The target was a response regulator receiver domain-containing protein from Ohtaekwangia.

Target sequence: MVAHSHTVLLVDDEPVFNFITESLLKRVNLVKEVYSVFNGREAMKLLQESFQGLHNIPSHIFLDLNMPIMNGFSFLEEFSKLPRDQKEDIKIIVVSSSENPSDIAKVKSYGVEDYISKPLSPDTLKEILQ

Starting antibody Fv, with each chain numbered sequentially (H: marks heavy, L: marks light, and target residues have no prefix): VH: EVQLVESGGGLVQPGGSLRLSCAASGFTLRDHLMHWVRQAPGKGLEWVGWIEAFYDFTDYADSVKGRFTISADTSKNTAYLQMNSLRAEDTAVYYCARLNTKEAYWGQGTLVTVSS VL: DIQMTQSPSSLSASVGDRVTITCRASQDVKYFVAWYQQKPGKAPKLLIYSASNLASGVPSRFSGSGSGTDFTLTISSLQPEDFATYYCQQAFSTTYTFGQGTKVEIK

This is the structural model for those sequences.
Amino acid sequence: MVAHSHTVLLVDDEPVFNFITESLLKRVNLVKEVYSVFNGREAMKLLQESFQGLHNIPSHIFLDLNMPIMNGFSFLEEFSKLPRDQKEDIKIIVVSSSENPSDIAKVKSYGVEDYISKPLSPDTLKEILQ
Amino acid sequence: EVQLVESGGGLVQPGGSLRLSCAASGFTLRDHLMHWVRQAPGKGLEWVGWIEAFYDFTDYADSVKGRFTISADTSKNTAYLQMNSLRAEDTAVYYCARLNTKEAYWGQGTLVTVSS
Amino acid sequence: DIQMTQSPSSLSASVGDRVTITCRASQDVKYFVAWYQQKPGKAPKLLIYSASNLASGVPSRFSGSGSGTDFTLTISSLQPEDFATYYCQQAFSTTYTFGQGTKVEIK
């Protein structure tokens, strides 16, 4: 059974897009908890706190690339440095309006297989969260 | 280059209706949050609402809820503002805008005058 | 809706003066505040985003600061082309709001 079992972290520098994505996640009814942050530094802090037991550990991170303070590529670099046992059960999904092949290749070089164009569809969310 | 062109403004009587268009070029409207912002003569900026056209999510300022509807035709790369039950206080230049954290693109505006 | 209250509503200053405009949010908006400049008959122009970052092409005499509820736009040395009305705007909630504006007049 997987319904309502996922904890999702949304990382996007536009609060309205986090609101829209959270609304879509509720519509597909596969998540029990959604955290929203606005840059890579906040995302890494929340993730580290989850490893300390302060939050549920996210099973999925929806990551925007173009953010101030700490962009999505910088977040992926820092995530890559985490111990394997902390990160192996966390799936990163890059969600971007960029179709630039070099951005896609750079994301894949960090071992992230899911690069999805904005906007996300409910069907795509179901496929990702199954 | 990003361009936004509003049209459809004009003179309308109180209680009337008018539809404004915002034709977008240089980007795909469906991929962005599109805003309407108005400015009454000699007054400040007032946000009207936004649309996220892929899922058809919208939100509106309290002053226009229930009277105005934002929509989009992604095949024409165009957003619309349907204004119903117009009042004198709705008289303004109406801008469409693509606003994100780092960038703002505005049209030149279209004037709506609500007068008997 | 989150209210944004600007102060002052207008001011007069001389070329070379330091100008400070403040904006107070009715609730915590973190750093999601932008500042716009608008000249008569023109669409607004983005000056500052995320409270303190200069938008592309904006002169360095413009700066922004603040977080939470209190925000400031500063023009370090006012120039003749800075005669305009300035607006703060929050983008934290789903219902965006502008301040009422501050008109800057050059003496």

Nothing here was measured in a lab: every structure and outcome is a computer prediction.

The first mutant combined L:lysine 30 to arginine with L:alanine 91 to serine, and the predicted call was better. L:Arg30 kept the lysine's contact with the target's Phe38 and added a salt bridge to Glu42, while L:Ser91, like the alanine, only grazed Pro15. H:Lys102 also gained a hydrogen bond to Asn66. The salt bridge may have helped, but neither change was tested alone. Both went into the working design.

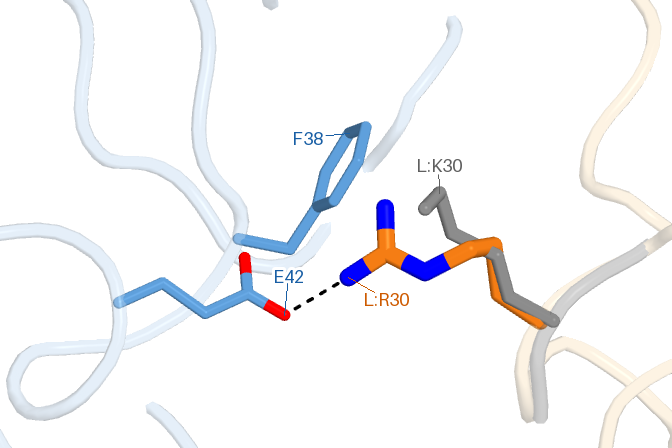
L:lysine 30 to arginine beside Phe38 and Glu42, with the old side chain gray, the new one orange and target residues blue. Dashes in these pictures mark polar contacts in a single prediction; some don't hold up in repeat predictions, and the text doesn't count them.

Adding L:arginine 30 to alanine and L:tyrosine 31 to aspartate was expected to make binding weaker. Both CDR-L1 positions let go of the target: the arginine's contacts with Phe38 and Glu42 disappeared, as did the tyrosine's hydrogen bond to Asn39 and its packing against Ile69. The shorter side chains probably could not reach, and the pair was dropped.

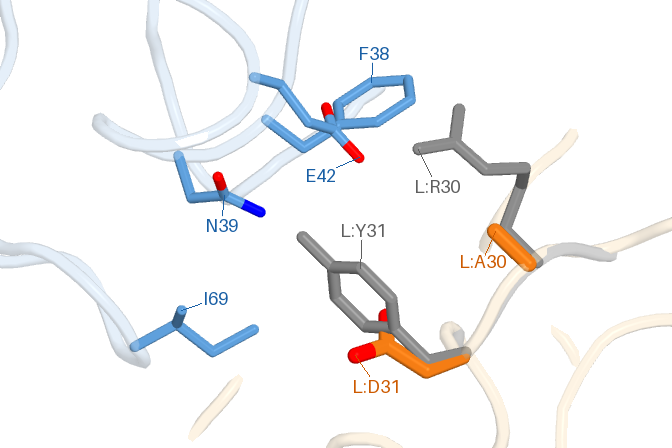
L:arginine 30 to alanine and L:tyrosine 31 to aspartate, with Phe38, Asn39, Glu42 and Ile69.

L:arginine 30 to lysine with L:phenylalanine 92 to tyrosine had little effect on predicted binding. The lysine made no lasting contact, while L:Tyr92 lay against Phe38 as the phenylalanine had. This suggested that the bridge to Glu42 was not essential. The working design stayed as it was.

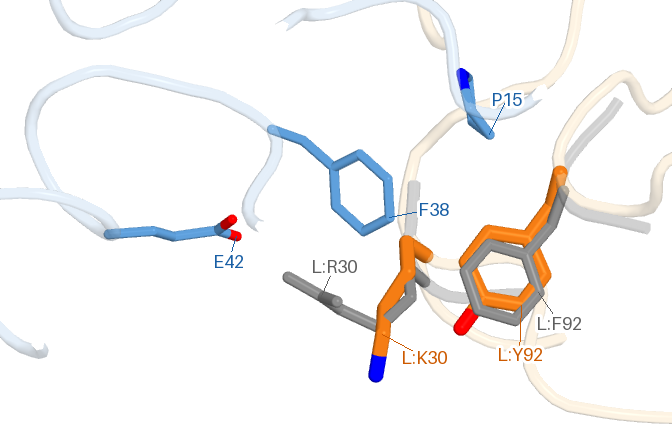
L:arginine 30 to lysine and L:phenylalanine 92 to tyrosine, with Pro15, Phe38 and Glu42.

For L:phenylalanine 92 to leucine, the computed call was about the same. Leucine held on to Phe38 and also reached Pro15, though H:Lys102 lost its hydrogen bond to Asn66. This CDR-L3 position apparently did not need an aromatic ring. The change was not kept.

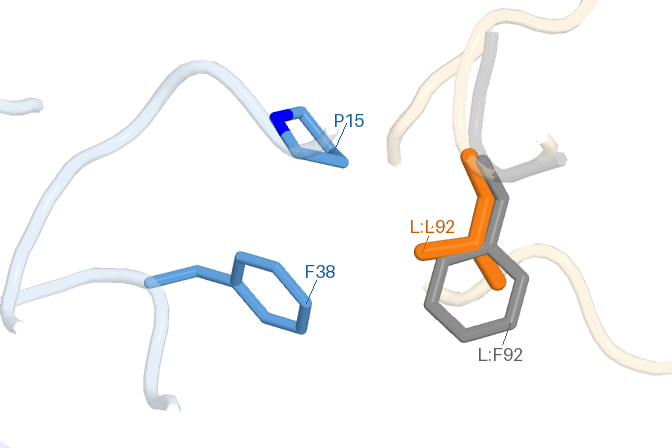
L:phenylalanine 92 to leucine, near Pro15 and Phe38.

Introducing H:lysine 102 to threonine was expected to leave binding much as it was. The lysine in CDR-H3 had hydrogen-bonded to Asn66, whereas threonine found no steady partner. That bond seemed to be worth little, as is common for polar contacts that compete with water. Lysine stayed.

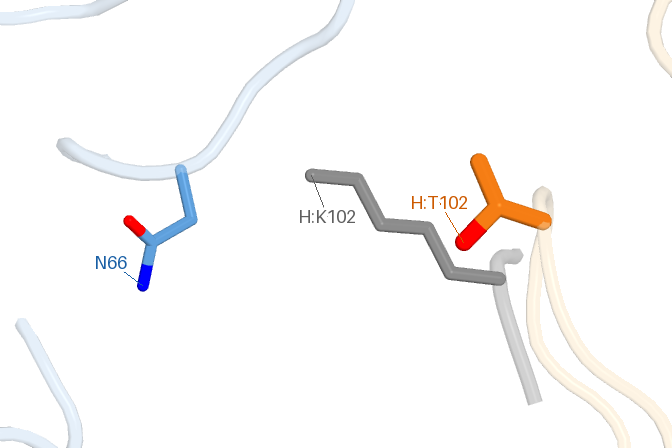
H:lysine 102 to threonine, near Asn66.

H:glutamate 52 to tryptophan together with H:asparagine 100 to serine improved predicted binding. In CDR-H2, the glutamate had rested against Ile20, and the tryptophan covered both Ile20 and Phe17. Position H:100 only brushed Glu14 before and after. Among other shifts, H:Asp31 gained Pro119, H:Phe57 traded Leu24 for Phe19, and H:Tyr55 lost its hydrogen bond to the Ser121 backbone. A large ring plausibly suited this hydrophobic helix better than a charge did, although the two changes were never separated. Both joined the working design.

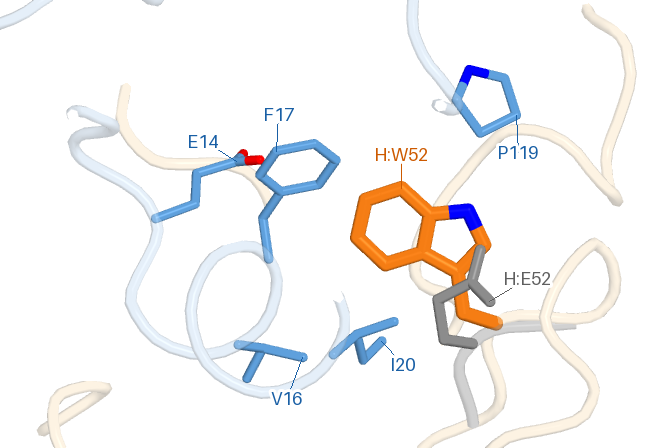
H:glutamate 52 to tryptophan, with Val16, Phe17, Ile20 and Pro119.

For H:leucine 33 to glycine plus H:phenylalanine 54 to asparagine, the predicted call was worse. Glycine, with no side chain, gave up the leucine's packing against Val16. Asparagine still touched Pro119 but lost the ring's contact with Ser121. New hydrogen bonds from H:Thr101 to Glu14 apparently did not make up for the missing nonpolar surface, and the pair was set aside.

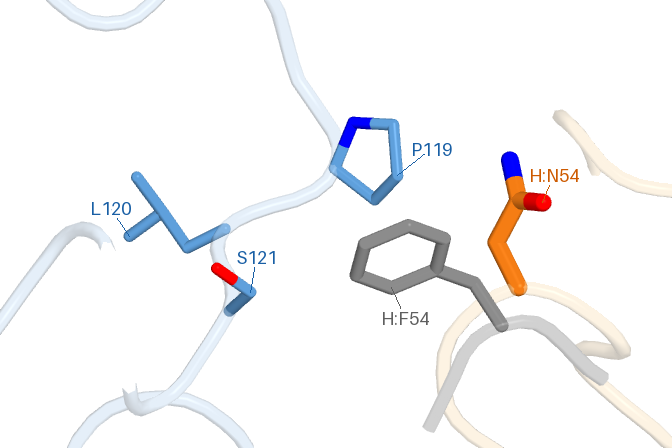
H:phenylalanine 54 to asparagine, beside Pro119, Leu120 and Ser121.

Adding L:phenylalanine 92 to tyrosine by itself was expected to make no real difference to binding. Either ring sat against Phe38, and the extra hydroxyl picked up no hydrogen bond to the target. The working design kept phenylalanine.

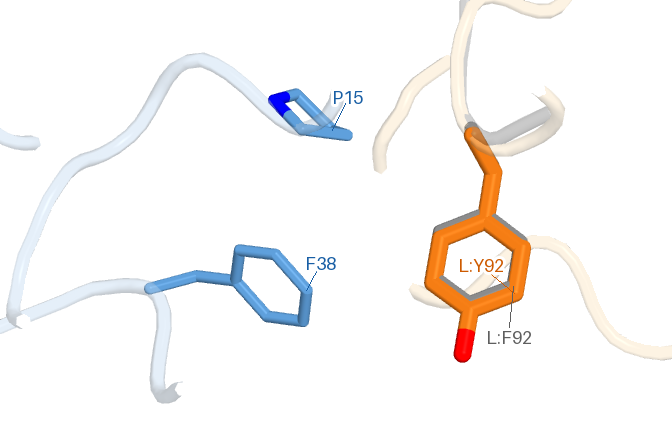
L:phenylalanine 92 to tyrosine, near Pro15 and Phe38.

H:leucine 33 to valine with H:phenylalanine 57 to tryptophan left modelled binding about level. The shorter valine hardly reached Val16, but H:Trp52 picked up that residue and Pro119, perhaps compensating. H:Trp57 kept the phenylalanine's contacts with Phe19, Ile20 and Ser23 while losing Arg27. Neither change was carried forward.

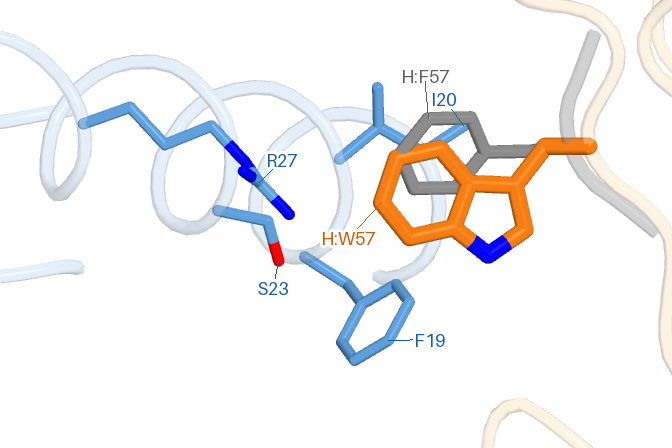
H:phenylalanine 57 to tryptophan, with Phe19, Ile20, Ser23 and Arg27.

For L:tyrosine 96 to tryptophan, the computed call was better. The residue's own contacts did not explain this, since tyrosine had packed against Val16 and tryptophan only skimmed it. Elsewhere, H:Thr101 shifted its packing from Asp13 to Glu14 and hydrogen-bonded to Glu14 through both backbone and side chain. The larger ring may have acted indirectly, by repositioning CDR-H3. It entered the working design.

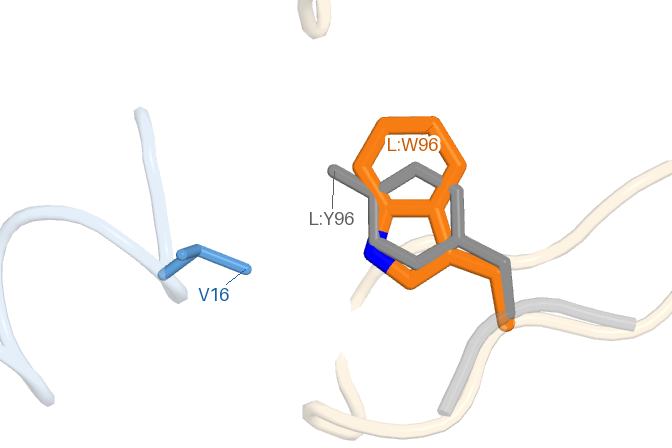
L:tyrosine 96 to tryptophan, near Val16.

Putting in H:phenylalanine 57 to glutamate and L:arginine 30 to tryptophan was expected to leave binding roughly unchanged. Glutamate retained Ile20 but lost Phe19 and Ser23. Tryptophan leaned on Phe38 and Glu42 without the salt bridge, and H:Trp52 gained Val16. Either both positions were tolerant or gains offset losses. The pair was not adopted.

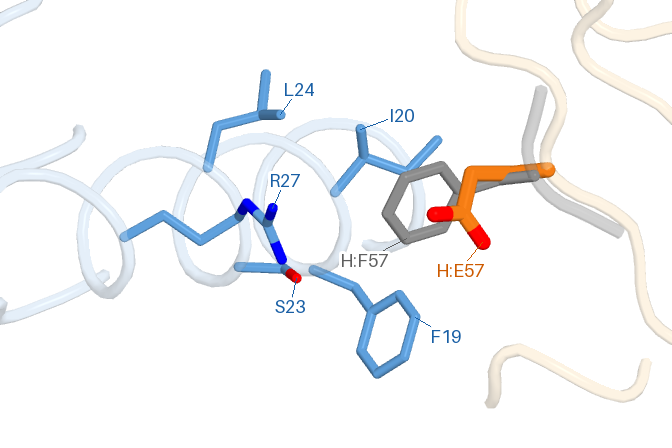
H:phenylalanine 57 to glutamate, with Phe19, Ile20, Ser23, Leu24 and Arg27.

H:tyrosine 55 to leucine combined with L:tyrosine 31 to alanine greatly weakened predicted binding. H:Tyr55 had nestled against Ile20, Leu24, Pro119 and Leu120 and hydrogen-bonded to the Leu120 backbone, whereas leucine touched only Leu24 and Pro122. L:Tyr31 had hydrogen-bonded to Asn39 and the Phe38 backbone while lying against Pro68 and Ile69, and alanine kept none of this. Each tyrosine had supplied both packing and hydrogen bonding, which probably explained the size of the loss. Both tyrosines stayed.

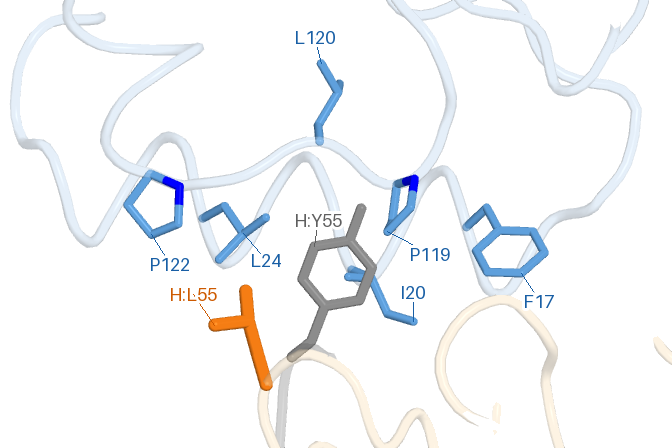
H:tyrosine 55 to leucine, with Ile20, Leu24, Pro119, Leu120 and Pro122.

For H:phenylalanine 54 to asparagine alone, the predicted call was worse. Asparagine again kept Pro119 and lost Ser121. Its neighbour H:Tyr55 exchanged Ile20 and Pro119 for Ser121 and Pro122, and H:Asp31 also lost Pro119. The phenyl ring may therefore have both covered this target loop and helped seat the tyrosine. The change was discarded.

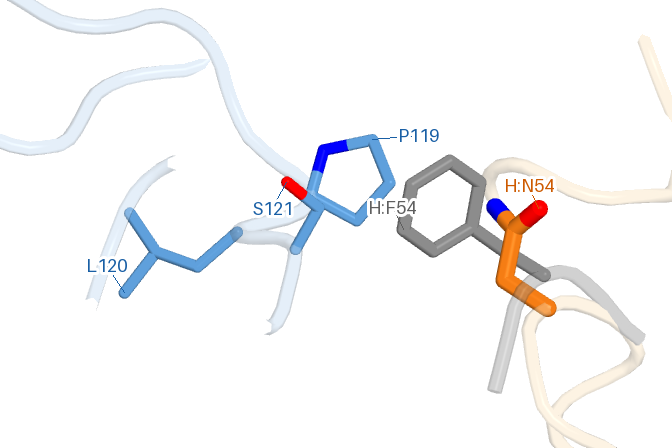
H:phenylalanine 54 to asparagine, with Pro119, Leu120 and Ser121.

Adding L:serine 91 to leucine and L:threonine 94 to serine was expected to make binding weaker. Local contacts offered little explanation, as L:Leu91 still only grazed Pro15 and L:Ser94 still met Phe19. Farther off, L:Trp96 gained Val16, but H:Phe57 lost Phe19 and H:Lys102 lost a salt bridge to Glu14, so the cost may have been indirect. Neither change was kept.

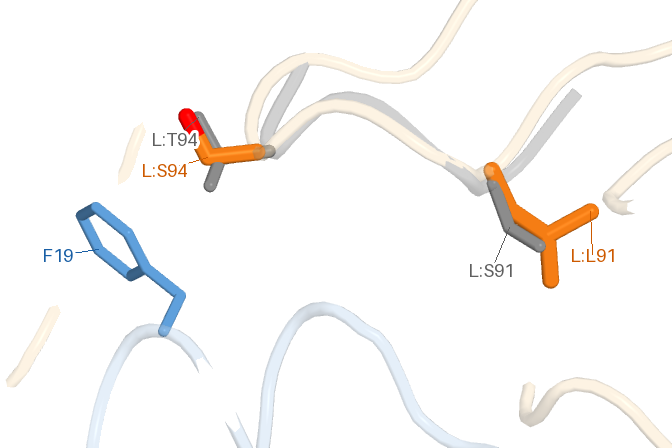
L:serine 91 to leucine and L:threonine 94 to serine, with Phe19.

L:serine 50 to leucine had no clear effect on computed binding. The leucine in CDR-L2 packed against Pro68, which serine had scarcely reached. However, H:Thr101 lost its hydrogen bond to Asp13 and H:Lys102 its salt bridge to Glu14, possibly cancelling the gain. Serine remained.

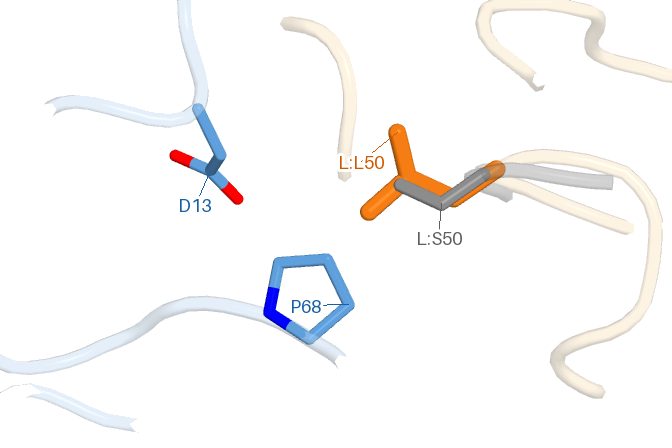
L:serine 50 to leucine, near Asp13 and Pro68.

For H:tyrosine 55 to lysine, the predicted call was far worse. Lysine touched only Pro122, abandoning Ile20, Leu24, Pro119 and Leu120 along with the backbone hydrogen bond. A flexible, charged side chain was probably a poor match for this nonpolar patch. Here, replacing H:Tyr55 was enough by itself to cause a large drop, and the change was rejected.

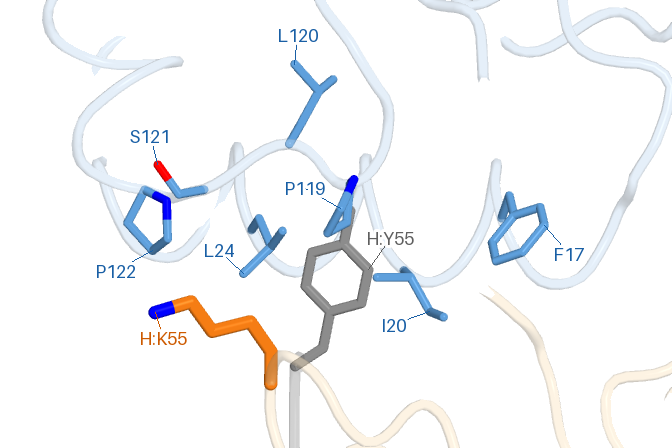
H:tyrosine 55 to lysine, with Ile20, Leu24, Pro119, Leu120 and Pro122.

The best design overall carried H:Trp52, H:Ser100, L:Arg30, L:Ser91 and L:Trp96. It was predicted to be far better than the start, and its interface was modelled with confidence.

Final sequence: VH: EVQLVESGGGLVQPGGSLRLSCAASGFTLRDHLMHWVRQAPGKGLEWVGWIWAFYDFTDYADSVKGRFTISADTSKNTAYLQMNSLRAEDTAVYYCARLSTKEAYWGQGTLVTVSS VL: DIQMTQSPSSLSASVGDRVTITCRASQDVRYFVAWYQQKPGKAPKLLIYSASNLASGVPSRFSGSGSGTDFTLTISSLQPEDFATYYCQQSFSTTWTFGQGTKVEIK

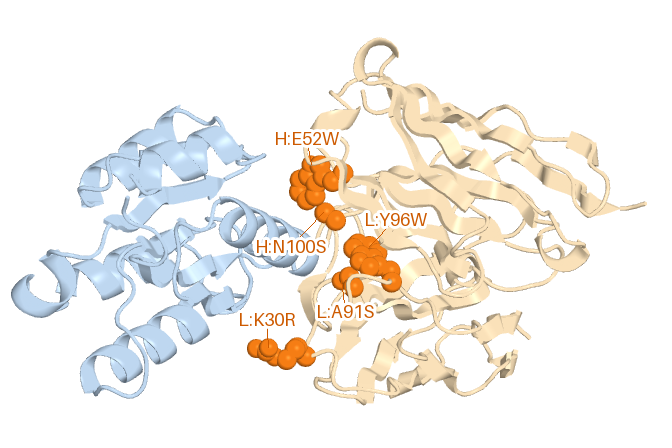
The whole final complex, with the target pale blue, the binder pale orange and side chains that differ from the start as orange spheres.

Against this target, the predictions favored aromatic side chains in CDR-H2, spread over the helix bearing Phe17, Ile20 and Leu24 and the loop around Pro119. The evidence was strongest for tyrosine at H:55, followed by phenylalanine at H:54, while tryptophan at H:52 was supported only alongside serine at H:100. On the light chain, they favored tryptophan at L:96 and probably tyrosine at L:31, which was only ever replaced as part of a pair. In the best design, H:Thr101 and H:Lys102 offered polar partners to the acidic Asp13 and Glu14, although the lysine had been replaceable earlier.

There was more freedom around Phe38, where L:92 accepted phenylalanine, tyrosine or leucine and L:30 took several long or bulky residues. H:57 and L:50 also appeared tolerant. The predictions argued against lysine at H:55 and asparagine at H:54 and, less directly, against shrinking L:Tyr31, stripping H:Leu33 down to glycine, or combining leucine at L:91 with serine at L:94.